The target is a DinB-like domain-containing protein from Thermosporothrix, possibly a single domain of it: MDSRNILYPTIKRNTGVILQQTDTLKNEDSFLQPPVRGNCMNWILGHILCFRERMLFILGNTQLALPETTRTLYTRDSEPITRYDPQLPTLEQLLSELKRAQALLKESLQAATPELLTQEVNGDTVLSLLHQMVWHETYHVGQLELLRQLAGTNDKVI

The starting design is a 68-residue minibinder: MKAFDDLDDVEFDQILAEIAINNLKGGGLTEEEKEELEEVAEEAKDTGNYSPLAALIRRLRRRLRRRR

The predicted pose of the binder on its target:
């Protein structure tokens, strides 16, 4: 077994934490703004989802098939998201797609060839890039706890 | 080499395209598809806009998947 074996367990754990931190919340709660610089929960979840599609794209999988509008809503420099509008996925839709993306990533990581994973890119390997992308997802998953508290839950779910 | 956090969206899209094009090698593309891929890849490189190339790659991957 190679070092890819850590990628999926981390993604699975991250999905579990996402589900725990969003439990009992309504869509409206995902747009609550921190009182300091930062993004709402909707943006964070959408950003994670779009990078899951990018990981799938690296692995040759196009089945997630997010709308182009979704891909543009959650970029690093996107406009602030402060309230729901029809172009935005809802919290329920984001959670459903994150679970679907997890299942596709399980399949795609198992099927990835050594040739793909050892391909040189950005001065390292495709495998190294995937590890960095999972780290990035984990960073954002870590932001969810504080955002959850904005809804007044005042609880500890992890 | 650049850290992941130092890549802008265009640089990242270029990296994704490089990986995908290499993955498509020997995948049963028609001559027309190879020509289209080359043309769209050159346009992306010239403009810095990789969205059309990504869309083409997704379309080609779906077609190849249906043949399998």
């Amino acid at each position: 077994m190679d070092s890819r074996n850590i990628l999926y367990p981390t993604i699975k754990r991250n999905t579990g934490v996402i589900l725990q931190q969003t439990d009992t919340l309504k869509n409206e709660d995902s747009f609550l703004q921190p009182p300091v610089r930062g993004n709402c929960m909707n943006w964070i979840l959408g950003h994670i989802l779009c990078f899951r599609e990018r990981m799938l794209f690296i692995l040759g999988n196009t089945q997630l098939a997010l709308p182009e509008t979704t891909r543009t809503l959650y970029t690093r420099d996107s406009e602030p998201i402060t309230r729901y509008d029809p172009q935005l996925p809802t919290l329920e839709q984001l959670l459903s797609e994150l679970k679907r993306a997890q299942a596709l990533l399980k399949e795609s990581l198992q099927a990835a060839t050594p040739e793909l994973l050892t391909q040189e890119v950005n001065g390292d390997t495709v495998l190294s890039l995937l590890h960095q992308m999972v780290w990035h997802e984990t960073y954002h998953v870590g932001q969810l706890e504080l955002l959850r508290q904005l809804a007044g839950t005042n609880d500890k779910v992890i | 080499m650049k850290a992941f956090d130092d890549l802008d969206d265009v640089e990242f899209d270029q990296i994704l395209a490089e990986i995908a094009i290499n993955n498509l090698k020997g995948g049963g593309l028609t001559e027309e598809e190879k020509e289209e891929l080359e043309e769209v890849a050159e346009e992306a490189k010239d403009t810095g806009n990789y969205s059309p190339l990504a869309a083409l790659i997704r379309r080609l991957r779906r077609r190849l998947r249906r043949r399998r």

The site is largely helical, with a hydrophobic surface formed by target Phe51, Phe57, Ile58, Val121, Val126, Leu129 and Met133. The binder lays Phe12, Ile15, Leu16, Ile19 and Ala20 of its first helix along it, while its Asp13 pairs with target Arg54. Phe4 reaches in from the binder's opening loop, and the third helix lies against target Phe57 and the loop that follows. All structures and binding effects described here come from computation; none is measured.

Mutant 1 changes binder methionine 1 to glycine, phenylalanine 12 to leucine and isoleucine 21 to valine. Predicted binding is improved. Leu12 keeps the ring's contacts with target Phe51 and Arg54 but gives up Met133, Gly1 only grazes the target, and position 21 remains out of steady contact. Binder Asp9 gains a salt bridge to target Arg54 and a hydrogen bond to the Arg76 backbone. The smaller leucine may let the helix settle, though its share cannot be separated. This becomes the working design.

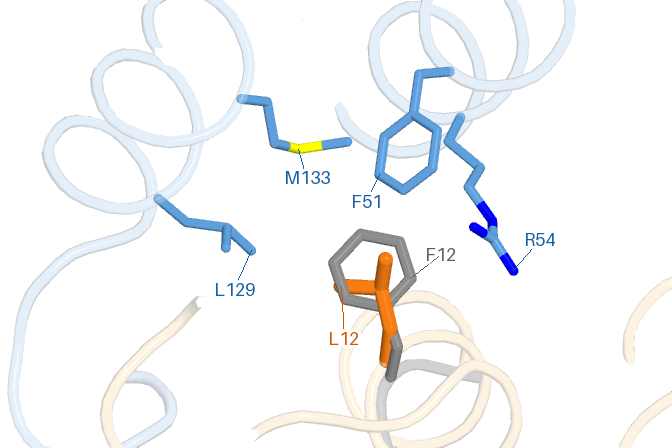
Phenylalanine 12 to leucine, with the old side chain gray, the new one orange, and target Phe51, Arg54 and Met133 blue. Here and below, any dashes link polar atoms that lie close in one sampled model; the text counts only contacts that most of the models share.

Mutant 2 takes aspartate 13 to leucine, arginine 58 to glutamate and arginine 61 to glutamate, and the modelled interaction gets much weaker. Leu13 cannot keep the salt bridge to target Arg54. Glu58 pairs with target Arg71 but sits near the like charge of Glu53, and binder position 61 loses its hydrogen bond to the target Phe57 backbone. The pose shifts, plausibly because several polar anchors go together.

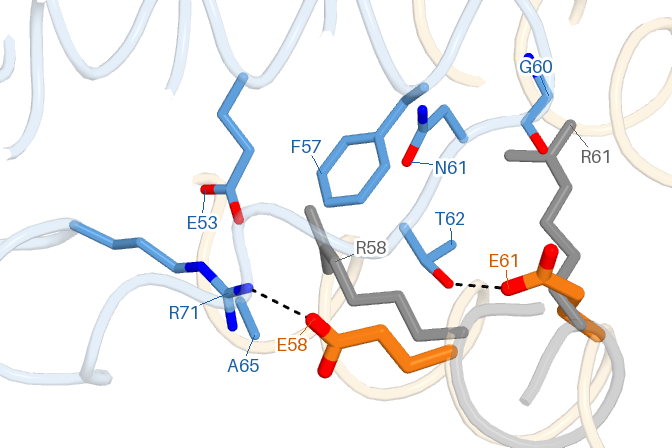
Arginines 58 and 61 to glutamate, near target Glu53, Phe57, Thr62 and Arg71.

Mutant 3, with phenylalanine 4 to tyrosine, alanine 54 to glutamine and arginine 62 to tyrosine, is predicted to weaken binding sharply. Tyr4 picks up target Phe51 and a backbone hydrogen bond to Gln132 but leaves Leu129 and Met133, while binder Lys2 loses its backbone bond to target Asn122. The other two positions hardly meet the target before or after. Suspicion falls on the Tyr4 hydroxyl, which may suit this hydrophobic patch poorly.

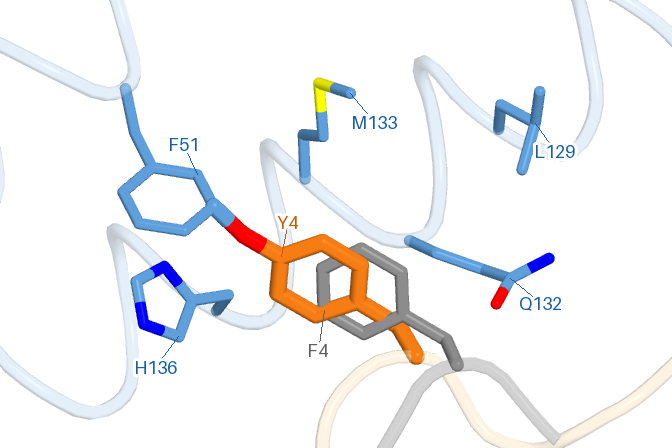
Phenylalanine 4 to tyrosine, among target Phe51, Leu129, Gln132, Met133 and His136.

Mutant 4 carries phenylalanine 4 to methionine, isoleucine 57 to lysine and arginine 61 to aspartate. Predicted binding is reduced. Met4 preserves the ring's packing partners, but the third helix changes its hold: binder positions 57, 58 and 61 all let go of target Phe57. New contacts from binder Asn49 and Tyr50 apparently do not compensate.

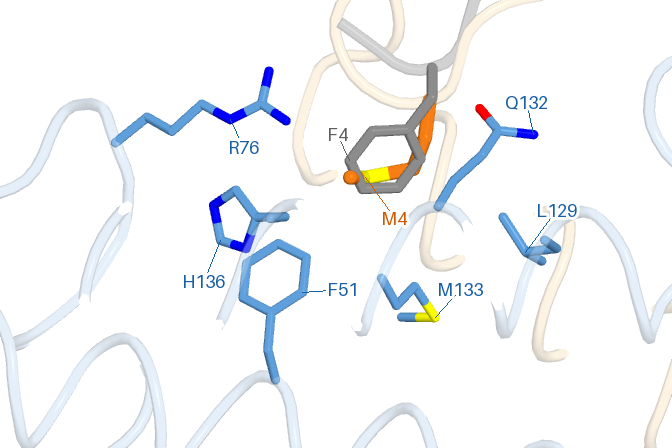
Phenylalanine 4 to methionine, beside target Leu129, Gln132, Met133 and His136.

In mutant 5, lysine 2 to tyrosine comes with aspartate 13 to arginine, and predicted binding is greatly reduced. The binder cannot be placed reliably, so its new contacts are unknown. Previously, Lys2 bonded through its backbone to target Asn122, and binder Asp13 paired with target Arg54. Turning that pair into two positive charges is a likely cost.

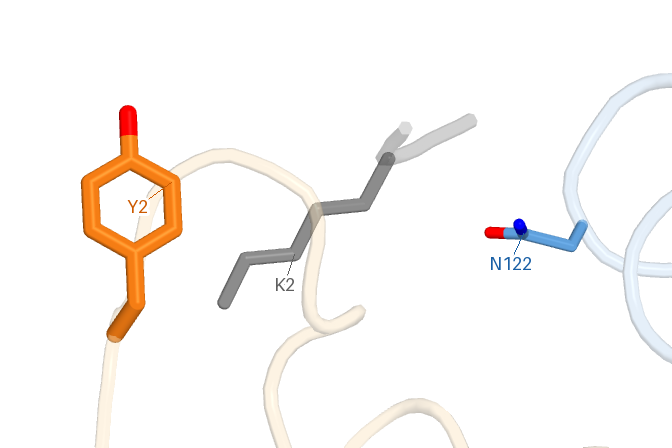
Lysine 2 to tyrosine near target Asn122, with the mutant laid onto the earlier pose.

Mutant 6 combines leucine 16 to alanine with alanine 54 to glutamine. The modelled interaction gets stronger. Ala16 still touches target Phe57 and Ile58, though no longer Arg54. Binder Gln54 reaches farther than alanine, resting against target Phe57 and hydrogen bonding to Arg71. Less crowding, the new bond or both could account for the gain, and the glutamine now seems an unlikely cause of the loss in mutant 3. Both substitutions enter the working design.

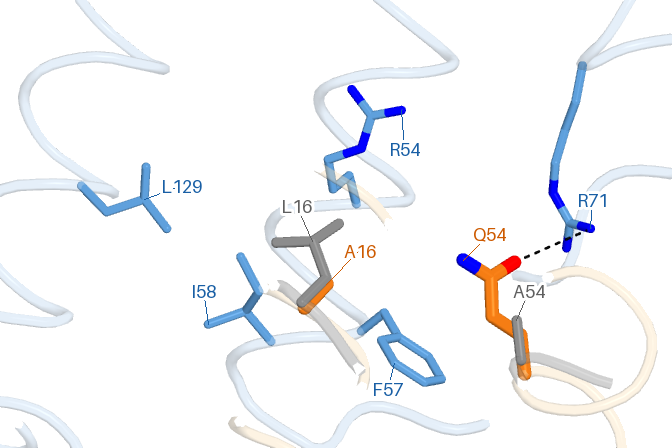
Leucine 16 to alanine and alanine 54 to glutamine, with target Arg54, Phe57, Ile58 and Arg71.

Mutant 7 swaps isoleucine 15 to leucine and leucine 64 to isoleucine, leaving predicted binding essentially unchanged. Either isomer at 15 lies against target Val121 and Asn122, and position 64 has no lasting contact. Branching seems to matter little here, and the working design stays as it is.

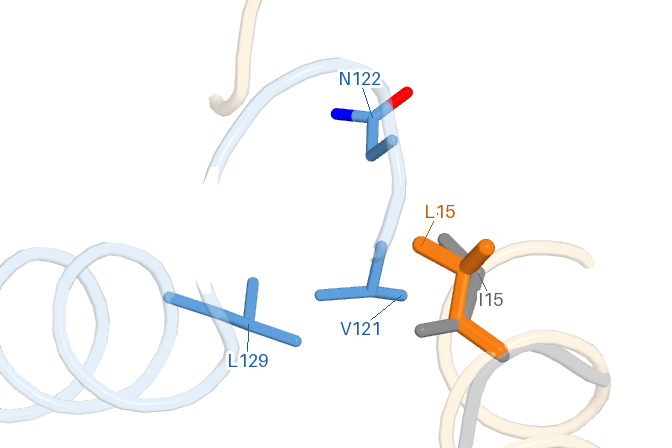
Isoleucine 15 to leucine, beside target Val121 and Asn122.

Mutant 8 returns leucine 12 to phenylalanine and alanine 16 to leucine, and adds lysine 25 to leucine. The set is predicted to weaken binding. The restored side chains regain target Met133 and Arg54 respectively, but binder Gln54 comes off target Phe57. Position 25 stays clear of the interface. Extra bulk on the first helix may hinder the fit of the third.

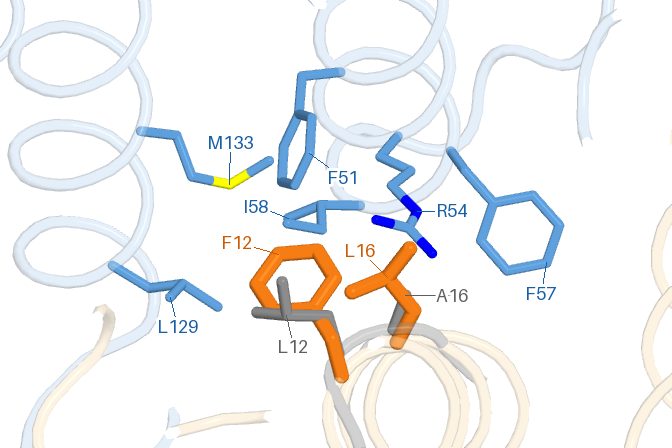
Leucine 12 to phenylalanine and alanine 16 to leucine, with target Phe51, Arg54, Phe57 and Met133.

With phenylalanine 4 to tyrosine and leucine 12 to tyrosine in mutant 9, the modelled interaction gets weaker. Tyr12 adds contact with target Met133, but Tyr4 trades the patch of target Leu129, Gln132, Met133 and His136 for Trp135. Binder Lys2 and Asn22 also lose their hydrogen bonds. As in mutant 3, tyrosine at 4 seems unable to sit where phenylalanine does.

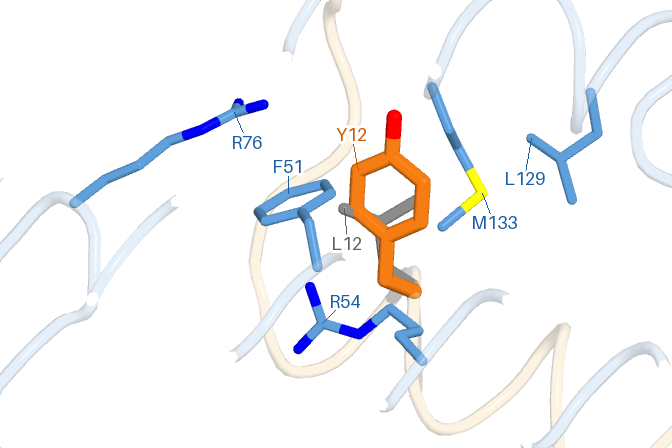
Leucine 12 to tyrosine, near target Phe51, Arg54 and Met133.

Mutant 10 pairs aspartate 5 to leucine with isoleucine 15 to leucine. Predicted binding stays about level. Where Asp5 only brushes the target, Leu5 rests on target Trp135 and bonds through its backbone to Arg76. Binder Leu15 keeps the same partners as isoleucine. The contacts do not explain the lack of gain, and neither substitution is kept.

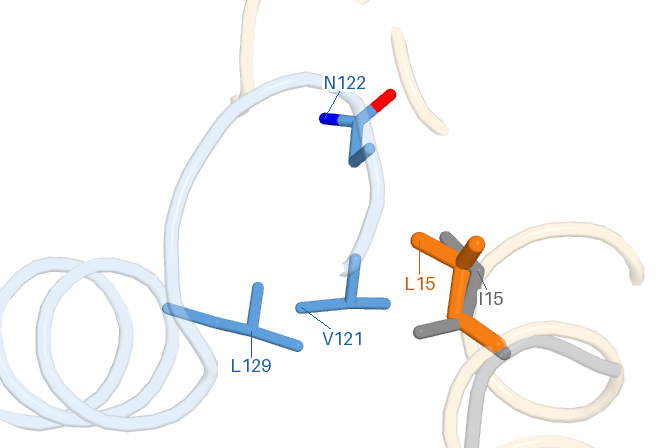
Isoleucine 15 to leucine, with target Val121, Asn122 and Leu129.

Mutant 11 changes alanine 20 to asparagine and arginine 58 to glutamine, and predicted binding drops steeply. Gln58 touches target Thr62 but forfeits the arginine's salt bridge to Glu53 and its packing against Phe57 and Ala65. Binder Asn20 gains a hydrogen bond to the target Phe57 backbone while binder Arg61 loses its own. Both the missing charge and competition for that backbone could contribute.

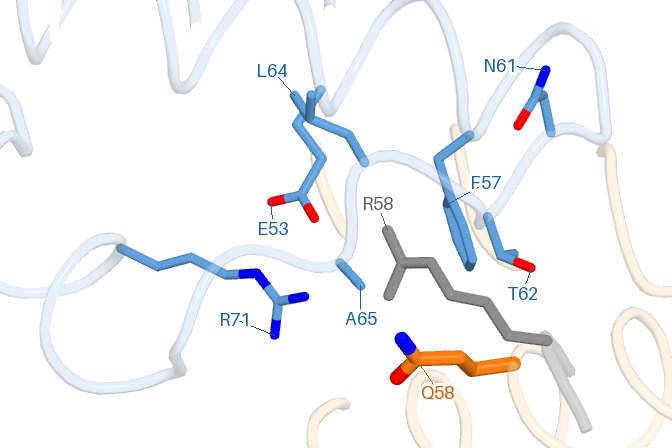
Arginine 58 to glutamine, among target Glu53, Phe57, Thr62 and Ala65.

Mutant 12 brings together isoleucine 15 to leucine, asparagine 23 to glutamine and leucine 64 to isoleucine. It is predicted to strengthen binding. Asn23 has no steady partner, whereas Gln23, one methylene longer, reaches target Leu116 and hydrogen bonds to Gln119. The other two substitutions make no clear difference in mutant 7, so the gain in this background traces to the glutamine. All three pass into the working design.

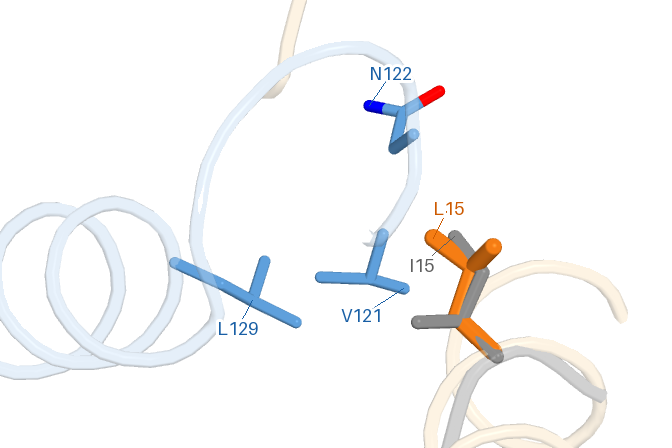
Isoleucine 15 to leucine, shown against target Val121, Asn122 and Leu129.

Mutant 13 has alanine 44 to serine, serine 51 to phenylalanine and arginine 65 to glutamate. The modelled interaction is about as strong as before. Binder Phe51 lies against target Glu68 and Arg71, replacing the serine's hydrogen bond to Arg71. Glu65 loses the bond to the target Gly60 backbone, and position 44 remains off the interface. Added packing may offset the lost bonds; nothing is carried forward.

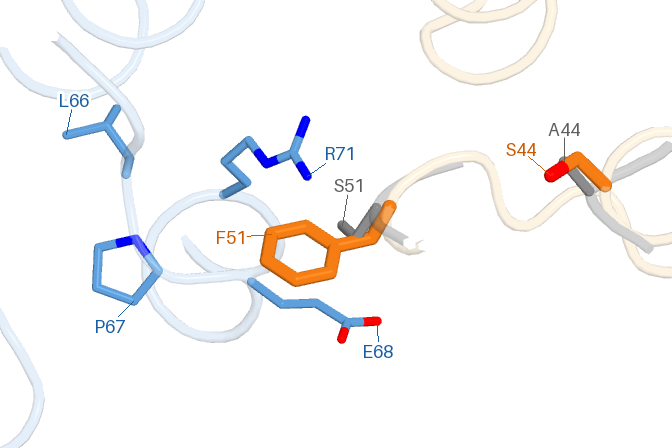
Serine 51 to phenylalanine and alanine 44 to serine, with target Glu68 and Arg71.

Mutant 14 takes leucine 12 to phenylalanine, alanine 16 to tryptophan and arginine 62 to asparagine. Predicted binding is much reduced. Phe12 exchanges target Phe51 for Met133, Trp16 loses target Ile58, and Asn62 no longer reaches target Thr62. Binder Gln23 and Ser51 lose hydrogen bonds too, suggesting that the large rings disturb the wider fit.

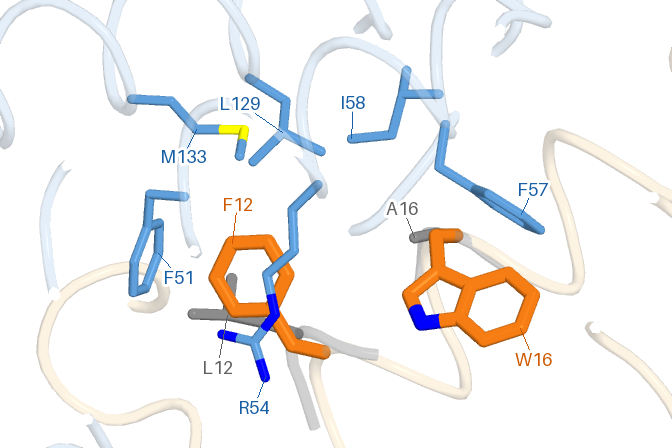
Leucine 12 to phenylalanine and alanine 16 to tryptophan, near target Phe51, Phe57, Ile58 and Met133.

Alanine 20 to phenylalanine, asparagine 22 to tyrosine and serine 51 to asparagine make up mutant 15, whose modelled interaction is far weaker. Tyr22 still touches target Gln119 but without a hydrogen bond, and Asn51 holds target Arg71 but leaves Glu68. Binder Phe20 covers target Phe57 and Gly60, while binder Arg58 loses target Glu53, Phe57 and Ala65. The new ring may crowd the third helix out of position.

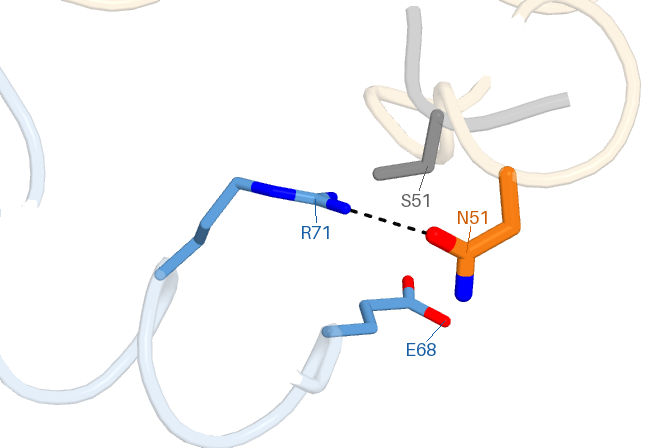
Serine 51 to asparagine, beside target Glu68 and Arg71.

Mutant 16, asparagine 49 to proline with arginine 63 to leucine, is predicted to weaken binding greatly. Proline cannot donate the hydrogen bond that Asn49 gives target Glu68, and nearby binder Ser51 loses target Glu68 and Arg71, although binder Arg58 gains a salt bridge to Glu68. Position 63 has no steady partner either way. Proline may reshape the loop leading into the third helix.

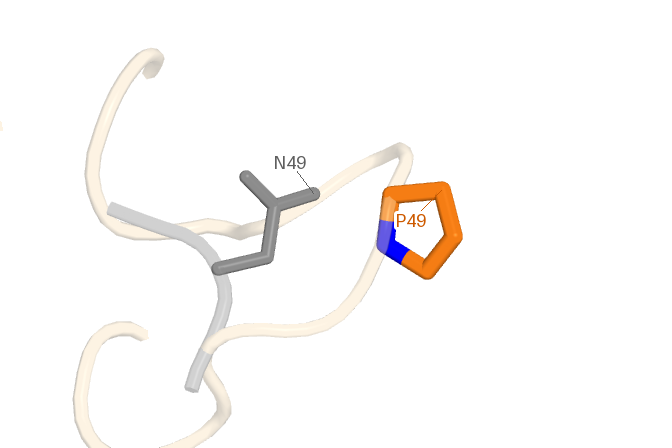
Asparagine 49 to proline, with the old binder laid onto the new pose and no target residue close enough to draw.

The best design overall is mutant 12, which also carries the substitutions of mutants 1 and 6. Its interface is confidently modelled, and its predicted binding is far stronger than at the start: GKAFDDLDDVELDQLAAEIAVNQLKGGGLTEEEKEELEEVAEEAKDTGNYSPLQALIRRLRRRIRRRR

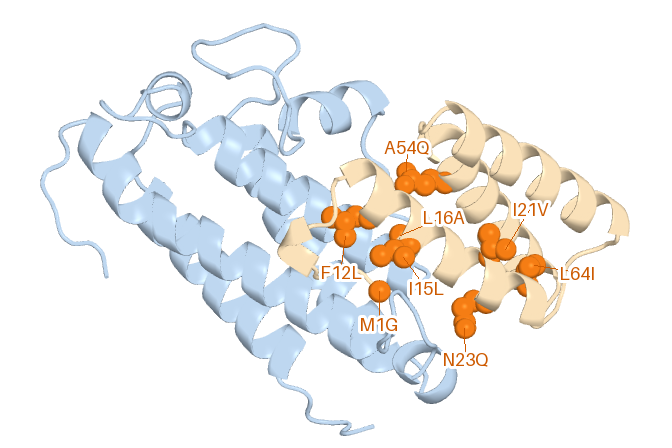
The final complex, with the target pale blue, the binder pale orange and side chains that differ from the start as orange spheres.

The predictions favor a first helix with modest aliphatic side chains on the target's hydrophobic surface: leucine at 12, leucine or isoleucine at 15, isoleucine at 19, and alanines at 16 and 20 against target Phe57. In the opening loop, binder Phe4 suits the patch around target Leu129 and Met133.

Around this core they favor matched charges and hydrogen bonds. Binder Asp9 and Asp13 answer target Arg54, and binder Asn22 and Gln23 hold target Gln119, with the extra reach at 23 the best isolated gain. Binder Asn49, Ser51 and Gln54 engage target Glu68 and Arg71. Binder Ile57 covers target Phe57, binder Arg58 pairs with target Glu53, and the arginines at 61 and 62 bond to the target backbone.

The predictions argue against tyrosine at 4, larger side chains at 12, 16 or 20, proline at 49, and removing or reversing the charges at 13, 58 and 61. Each of those warnings is an inference from substitutions made in combination.